User: The target is a CdiI immunity protein domain-containing protein from Gammaproteobacteria.

Target sequence: MKTEQICYLLSAYFHQDWSCEAPDPEGIMKLFAEKEQPETVMLLKKEFEEILNRGEELSEDFIYENDGYYCPSGVGLTVLQWFKKLHETL

Starting minibinder: SSALVRRAMEAGVGELSPAEQVREILLAVETLYRNIRAGKPSEYALEKRRERLAGKRAALRELIGDDVEEFDREFDRVARLIERKLRALQ

Co-folded model of the target and the binder:
């Protein structure tokens, strides 16, 4: 299971100052889709599909280990539930 | 770096000690380097990362004054990579 594009999304777009660039994660995803090549967006969609289909629980440490500054539990979501919402924006 | 990211998420970035804030800035600079090297960012994405790099240097200077110059190597390698990638897109 590949997570290269998910990890890139977390570190490059959900960086420590991400809230200065958009008001919410959906806004970040719009920036990703606008600023990245179509092939990168396609690979990210596939990675989300695979991780969601596998359905293994992920701790929030997965996000932090990849330098992502978002806490899904703060809005009542698991990591996979959050990834599902991000996937739905693509 | 996951402990530092978790600490920042739990406490809020503004509640970090000055030493923790320095480490956060240096993590951001290292993360910029890795992301630009590994990815295929658009010209727009590279320009935004240039702005962010400059902001991080200014923030570090606010914390440590002229000692920011001790980290010129770290900042300069990111700046050079950004400029190389921008030239390759022209």
């Amino acid at each position: 299971m590949k997570t290269e594009q998910i990890c890139y999304l977390l570190s490059a777009y959900f960086h420590q100052d991400w809230s200065c660039e958009a008001p919410d994660p959906e806004g970040i995803m719009k920036l990703f889709a606008e600023k990245e090549q179509p092939e990168t967006v396609m690979l990210l969609k596939k990675e989300f599909e695979e991780i969601l289909n596998r359905g293994e629980e992920l701790s929030e440490d997965f996000i932090y280990e990849n330098d992502g500054y978002y806490c899904p539990s703060g809005v009542g979501l698991t990591v996979l539930q959050w990834f599902k919402k991000l996937h739905e924006t693509l | 770096s996951s402990a530092l990211v978790r600490r920042a998420m739990e406490a809020g970035v503004g509640e970090l000690s000055p030493a923790e804030q320095v480490r956060e800035i240096l993590l951001a600079v290292e993360t910029l380097y890795r992301n630009i090297r590994a990815g295929k960012p658009s010209e727009y994405a590279l320009e935004k990362r240039r702005e962010r790099l400059a902001g991080k240097r200014a923030a570090l200077r606010e914390l440590i004054g002229d000692d920011v110059e001790e980290f010129d190597r770290e900042f300069d390698r990111v700046a050079r990579l950004i400029e190389r990638k921008l030239r390759a897109l022209q």

All structures and the effects of all edits here are computed predictions, not measurements. What does A8Y do to the binder?

Model: Binder Ala8, in helix 1, has no consistent contact with the target. The mutant scores about level with the starting design, which remains the reference, the best design so far. The tyrosine rests against target Gln16 and Tyr69, but this added contact brings no evident benefit.

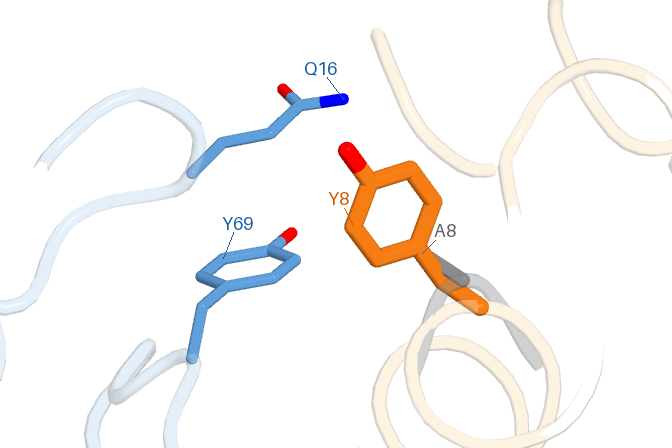
A8Y with target Gln16 and Tyr69, showing the old side chain in gray, the new one in orange and target residues in blue. In every panel, a dashed line is a polar contact in that particular model; only those that persist from model to model count as bonds in the text.

User: What about S2Y together with Y44Q?

Model: Binder Ser2, in helix 1, lies against target Tyr64 and Glu65, while binder Tyr44, in helix 3, touches target Lys35. The mutant is predicted to bind far more weakly, and neither edit is kept. It cannot be placed reliably on the target. Crowding at position 2 or loss of the ring at 44 could be responsible, but the effects cannot be separated.

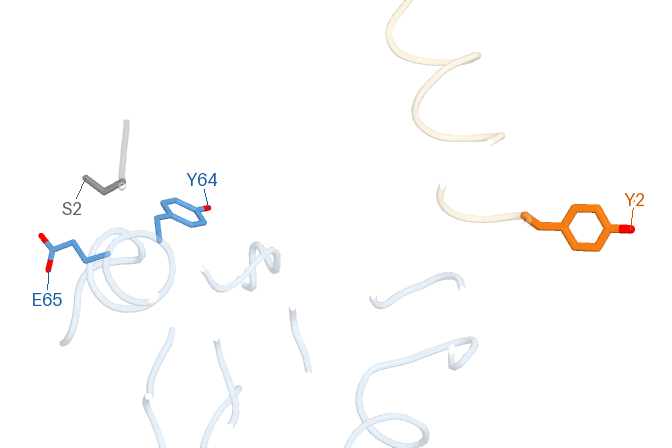
S2Y laid onto the reference pose, with target Tyr64 and Glu65.

User: How does K56Y fare?

Model: Binder Lys56, in helix 3, hydrogen-bonds to target Gln16. Predicted affinity falls, so lysine stays. Tyr56 finds no lasting partner, and the binder shifts, pulling its Ser2 off target Tyr64 and Glu65 and its Val5 off Tyr64. A rigid ring probably cannot reproduce the bond made by lysine's flexible, charged tip.

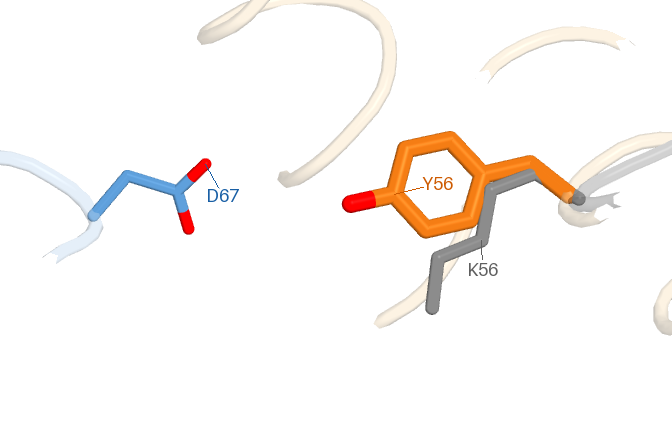
K56Y with target Asp67, the old binder laid onto the new pose.

User: And S2N with R6A?

Model: In helix 1, binder Ser2 touches target Tyr64 and Glu65, and binder Arg6 leans on Tyr64 and forms a salt bridge with target Asp61. Predicted affinity is essentially unchanged, and the reference stands. Asn2 contacts target Tyr64 and Tyr69, hydrogen-bonding to Tyr69 and the Tyr64 backbone. Ala6 still touches Tyr64 but has no charge to pair with Asp61. The gains may offset that loss, or neither may matter much.

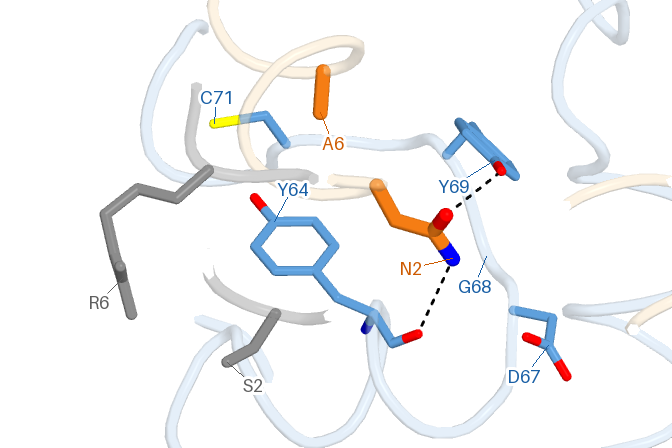
S2N and R6A with target Tyr64, Asp67 and Tyr69, the old binder laid onto the new pose.

User: What happens with E24M?

Model: Binder Glu24, in helix 2, hydrogen-bonds to target Tyr69. The modelled interface improves, and this mutant becomes the reference. Met24 nestles against target Gln16 and Tyr69, and its backbone hydrogen-bonds to Gln16. Covering these residues with a nonpolar side chain probably suits the spot better than a carboxylate, which is costly to shield from water.

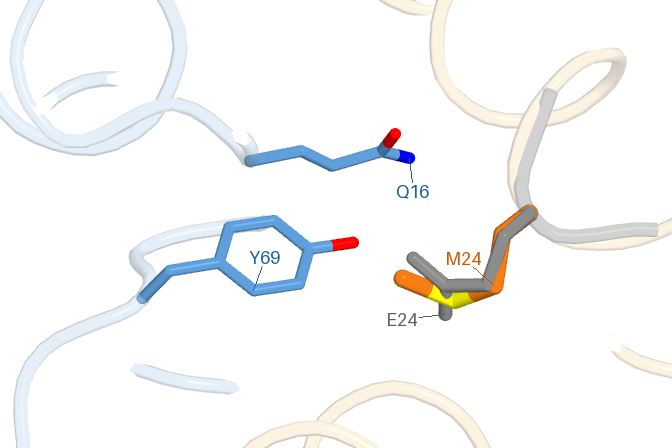
E24M with target Gln16 and Tyr69.

User: What do V5A and R52Y do together?

Model: Binder Val5, in helix 1, sits against target Tyr64 and Tyr69. Binder Arg52, in helix 3, lies along target His15 and hydrogen-bonds to it and to the backbone of target Ala12. The mutant scores far below the reference and is dropped. No dependable binding arrangement emerges. Alanine offers less nonpolar surface and tyrosine lacks arginine's several hydrogen-bond donors, so either edit could contribute.

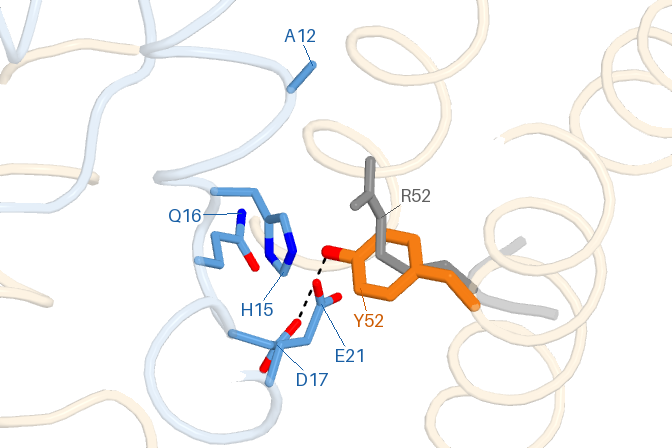
R52Y with target Ala12, His15, Gln16, Asp17 and Glu21.

User: What about I25V?

Model: Binder Ile25, in helix 2, makes no sustained contact with the target. The modelled interface is about as good as before, and isoleucine is retained. Valine does not engage the target either, which probably explains why trimming one carbon matters so little.

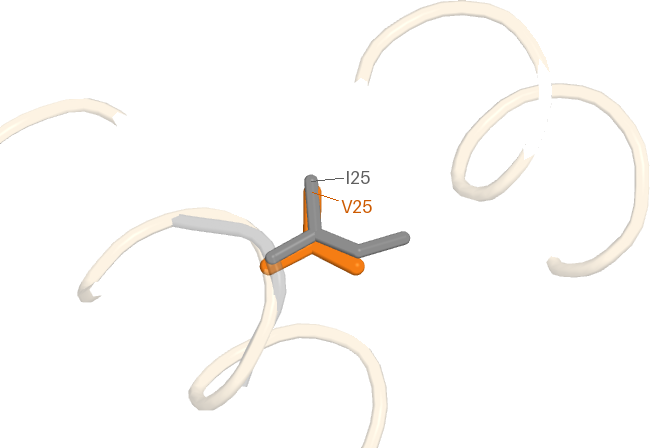
I25V, with no target residue near enough to draw.

User: What does K56Y do in the current reference?

Model: Here binder Lys56 hydrogen-bonds to target Gln16 and also forms a salt bridge with target Asp17. The mutant is expected to be a much weaker binder, so the edit is discarded. Tyr56 only grazes those residues, and the backbone bond from binder Met24 to Gln16 disappears. Both tests suggest that this patch favors a flexible, positive side chain over a neutral ring.

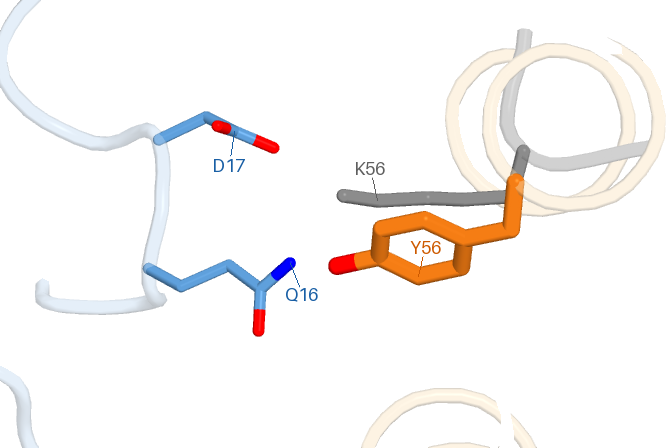
K56Y with target Gln16 and Asp17.

User: And R52K?

Model: Binder Arg52 rests on target His15, with hydrogen bonds to it and to the target's Ala12 backbone. Predicted affinity falls sharply, and arginine stays. Lysine preserves the His15 contacts but loses the Ala12 bond, and a new salt bridge from binder Lys40 to target Glu39 does not compensate. Charge alone seems insufficient in this reference, where arginine's branched tip can bridge both partners.

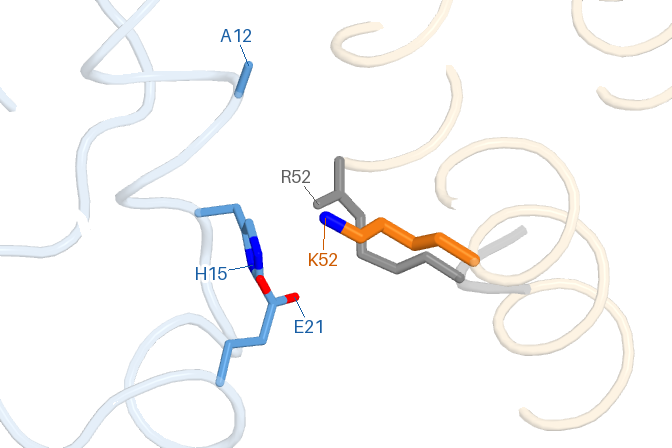
R52K with target Ala12, His15 and Glu21.

User: How do M9F and A28N turn out?

Model: Binder Met9, in helix 1, lies across target Tyr64, Tyr69, Tyr70 and Cys71, while binder Ala28, in helix 2, just brushes target Gln16. The modelled interface deteriorates, and neither edit is carried forward. Phe9 loses Tyr64 but keeps the rest, and Asn28 hydrogen-bonds to Gln16 and Tyr69. The binder moves: its Pro41 and Ser42 reach target Tyr8, but its Ser2 contacts and Met24 backbone bond are lost. Either larger side chain might force that repositioning.

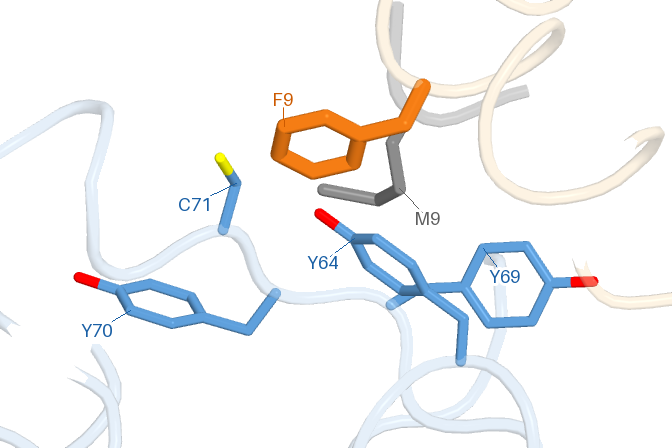
M9F with target Tyr64, Tyr69, Tyr70 and Cys71.

User: What about M9L with R52H?

Model: Binder Met9 covers that same tyrosine-rich patch, and binder Arg52 links target Ala12 and His15. This mutant is predicted to bind more weakly and is set aside. Leu9 keeps the tyrosines but misses target Cys71. His52 rests on His15 and hydrogen-bonds to target Glu21 in place of arginine's partners. The binder shifts, gaining contacts with target Glu60 and Tyr8 but losing its Ser2 contacts and the salt bridge from its Arg34 to target Asp67. Shorter reach at either position may be the cause.

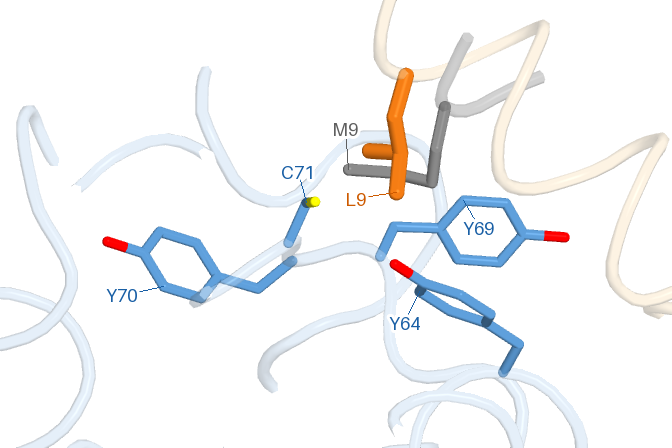
M9L with target Tyr64, Tyr69, Tyr70 and Cys71.

User: And M24Y with L27R?

Model: In helix 2, binder Met24 contacts target Gln16 and Tyr69, with a backbone bond to Gln16, while binder Leu27 hardly reaches target Asp67 and Tyr69. Predicted affinity rises, and both edits enter the reference. Tyr24 preserves methionine's contacts, and Arg27 forms a salt bridge with Asp67. The charge pair, the broad aromatic surface or both could account for the gain.

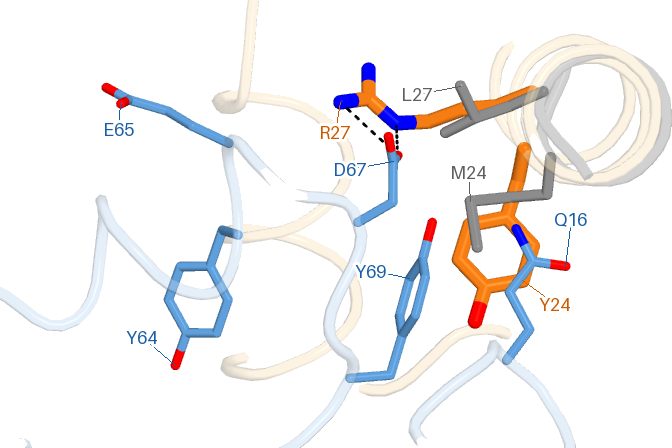
M24Y and L27R with target Gln16, Tyr64, Glu65, Asp67 and Tyr69.

User: What does Y24N do?

Model: Binder Tyr24 lies against target Gln16 and Tyr69 and bonds to Gln16 through its backbone. The mutant scores far below the reference, so tyrosine stays. Asn24 holds no stable contact, and the binder shifts, separating its Thr31 and Asn35 from target Ser11 and breaking its Arg34 salt bridge to target Asp67. Asparagine is probably too short and polar to fill the space as methionine and tyrosine do.

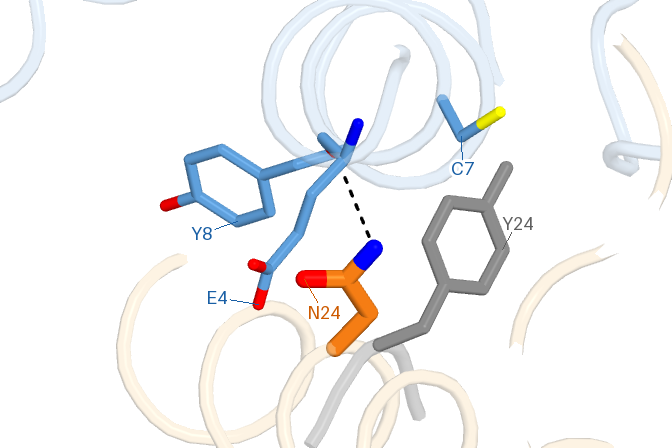
Y24N with target Glu4, Cys7 and Tyr8, the old binder laid onto the new pose.

User: How about T31E?

Model: Binder Thr31, in helix 2, touches target Ser11 and Asp67. The mutant is predicted to bind more tightly and becomes the reference. Glu31 contacts Asp67 and target Tyr69 and hydrogen-bonds to Tyr69, although it brings a negative charge close to Asp67.

The surrounding network rearranges. Binder Arg27 trades its Asp67 salt bridge for a hydrogen bond to Tyr69, and binder Asn35 switches its bond from the Ser11 backbone to Asp67. The backbone of binder Ser42 bonds to target Tyr8, while binder Ser2 leaves target Glu65. The new bonds plausibly outweigh the repulsion and the lost contacts.

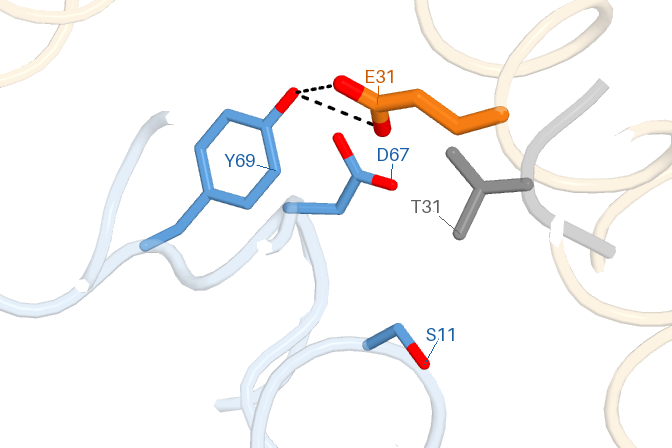
T31E with target Ser11, Asp67 and Tyr69.

User: What happens with R52F?

Model: In this reference, binder Arg52 only rests against target His15, without its earlier hydrogen bonds. Predicted affinity holds roughly steady, and the edit is not adopted. Phe52 contacts target His15, Gln16 and Asp17, and binder Ala28 settles against Gln16. With those bonds already gone, arginine seems easier to replace than before.

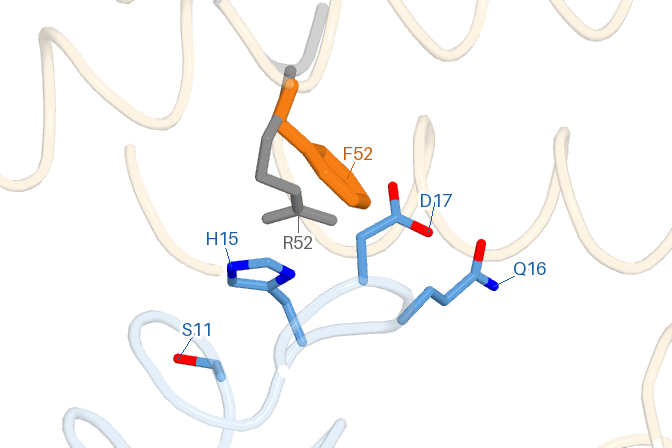
R52F with target Ser11, His15, Gln16 and Asp17.

User: And S42I?

Model: Binder Ser42, in the loop between helices 2 and 3, hydrogen-bonds to target Tyr8 and Glu36, and its backbone also bonds to Tyr8. The modelled interface deteriorates severely, so serine remains. The mutant has no trustworthy placement on the target. Isoleucine lacks the hydroxyl, and its branched bulk probably fits poorly at this polar site.

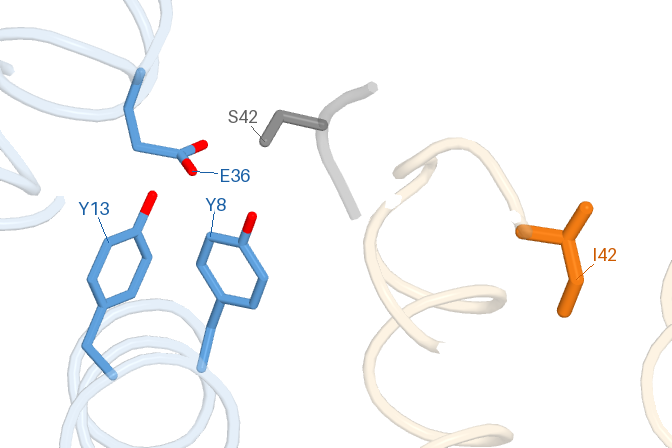
S42I laid onto the reference pose, with target Tyr8, Tyr13 and Glu36.

User: What about R52N?

Model: Binder Arg52 again just leans on target His15. The mutant scores about the same, leaving the reference unchanged. Asn52 only skims His15 and target Glu21. Binder Ala28 and Lys48 gain contacts with target Gln16 and Glu21, respectively, while binder Met9 loses target Tyr70 and Cys71 and binder Arg27 loses its bond to target Tyr69. Tolerance of both asparagine and phenylalanine suggests that position 52 now contributes little.

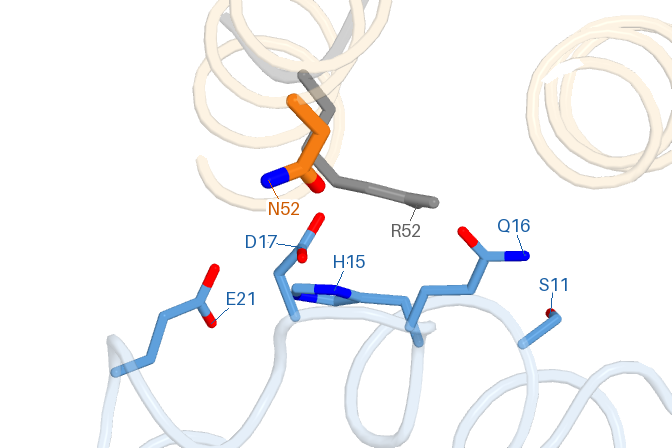
R52N with target Ser11, His15, Gln16, Asp17 and Glu21.

User: Which design comes out best overall?

Model: The best carries E24Y, reached by way of methionine, along with L27R and T31E. It is expected to be a far stronger binder than the starting design, and its interface is predicted with confidence.

Final sequence: SSALVRRAMEAGVGELSPAEQVRYILRAVEELYRNIRAGKPSEYALEKRRERLAGKRAALRELIGDDVEEFDREFDRVARLIERKLRALQ

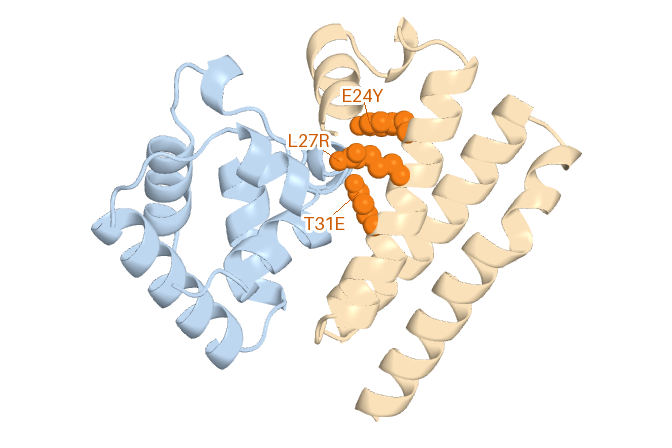
The whole final complex, with the target in pale blue, the binder in pale orange and side chains that differ from the start as orange spheres.

User: What does this target want from a binder?

Model: The predictions favor a binder that surrounds target Tyr69 and engages Gln16 and Asp67. The gains all come from edits in binder helix 2: a large side chain with nonpolar surface at 24, either methionine or tyrosine, and a glutamate at 31 that hydrogen-bonds to Tyr69. Binder Arg27 joins that network, though its own contribution is never isolated, and binder Arg34 and Asn35 hold Asp67.

Elsewhere, the predictions favor a small hydrogen-bonding serine at binder position 42 for target Tyr8 and Glu36, and a positive lysine at 56 for target Gln16 and Asp17. Nonpolar Val5 and Met9 on the binder cover the target's tyrosine patch, and binder Tyr44 lies against target Tyr13, Leu31 and Lys35. These three look worth keeping, although the evidence comes only from paired edits.

The substitutions to avoid on this evidence are a short polar residue at 24, a bulky nonpolar one at 42 and tyrosine at 56. Position 52 appears to need arginine while it bridges target Ala12 and His15, but tolerates change once those bonds are absent. Extra contact alone, as with tyrosine at binder position 8, does not guarantee higher predicted affinity.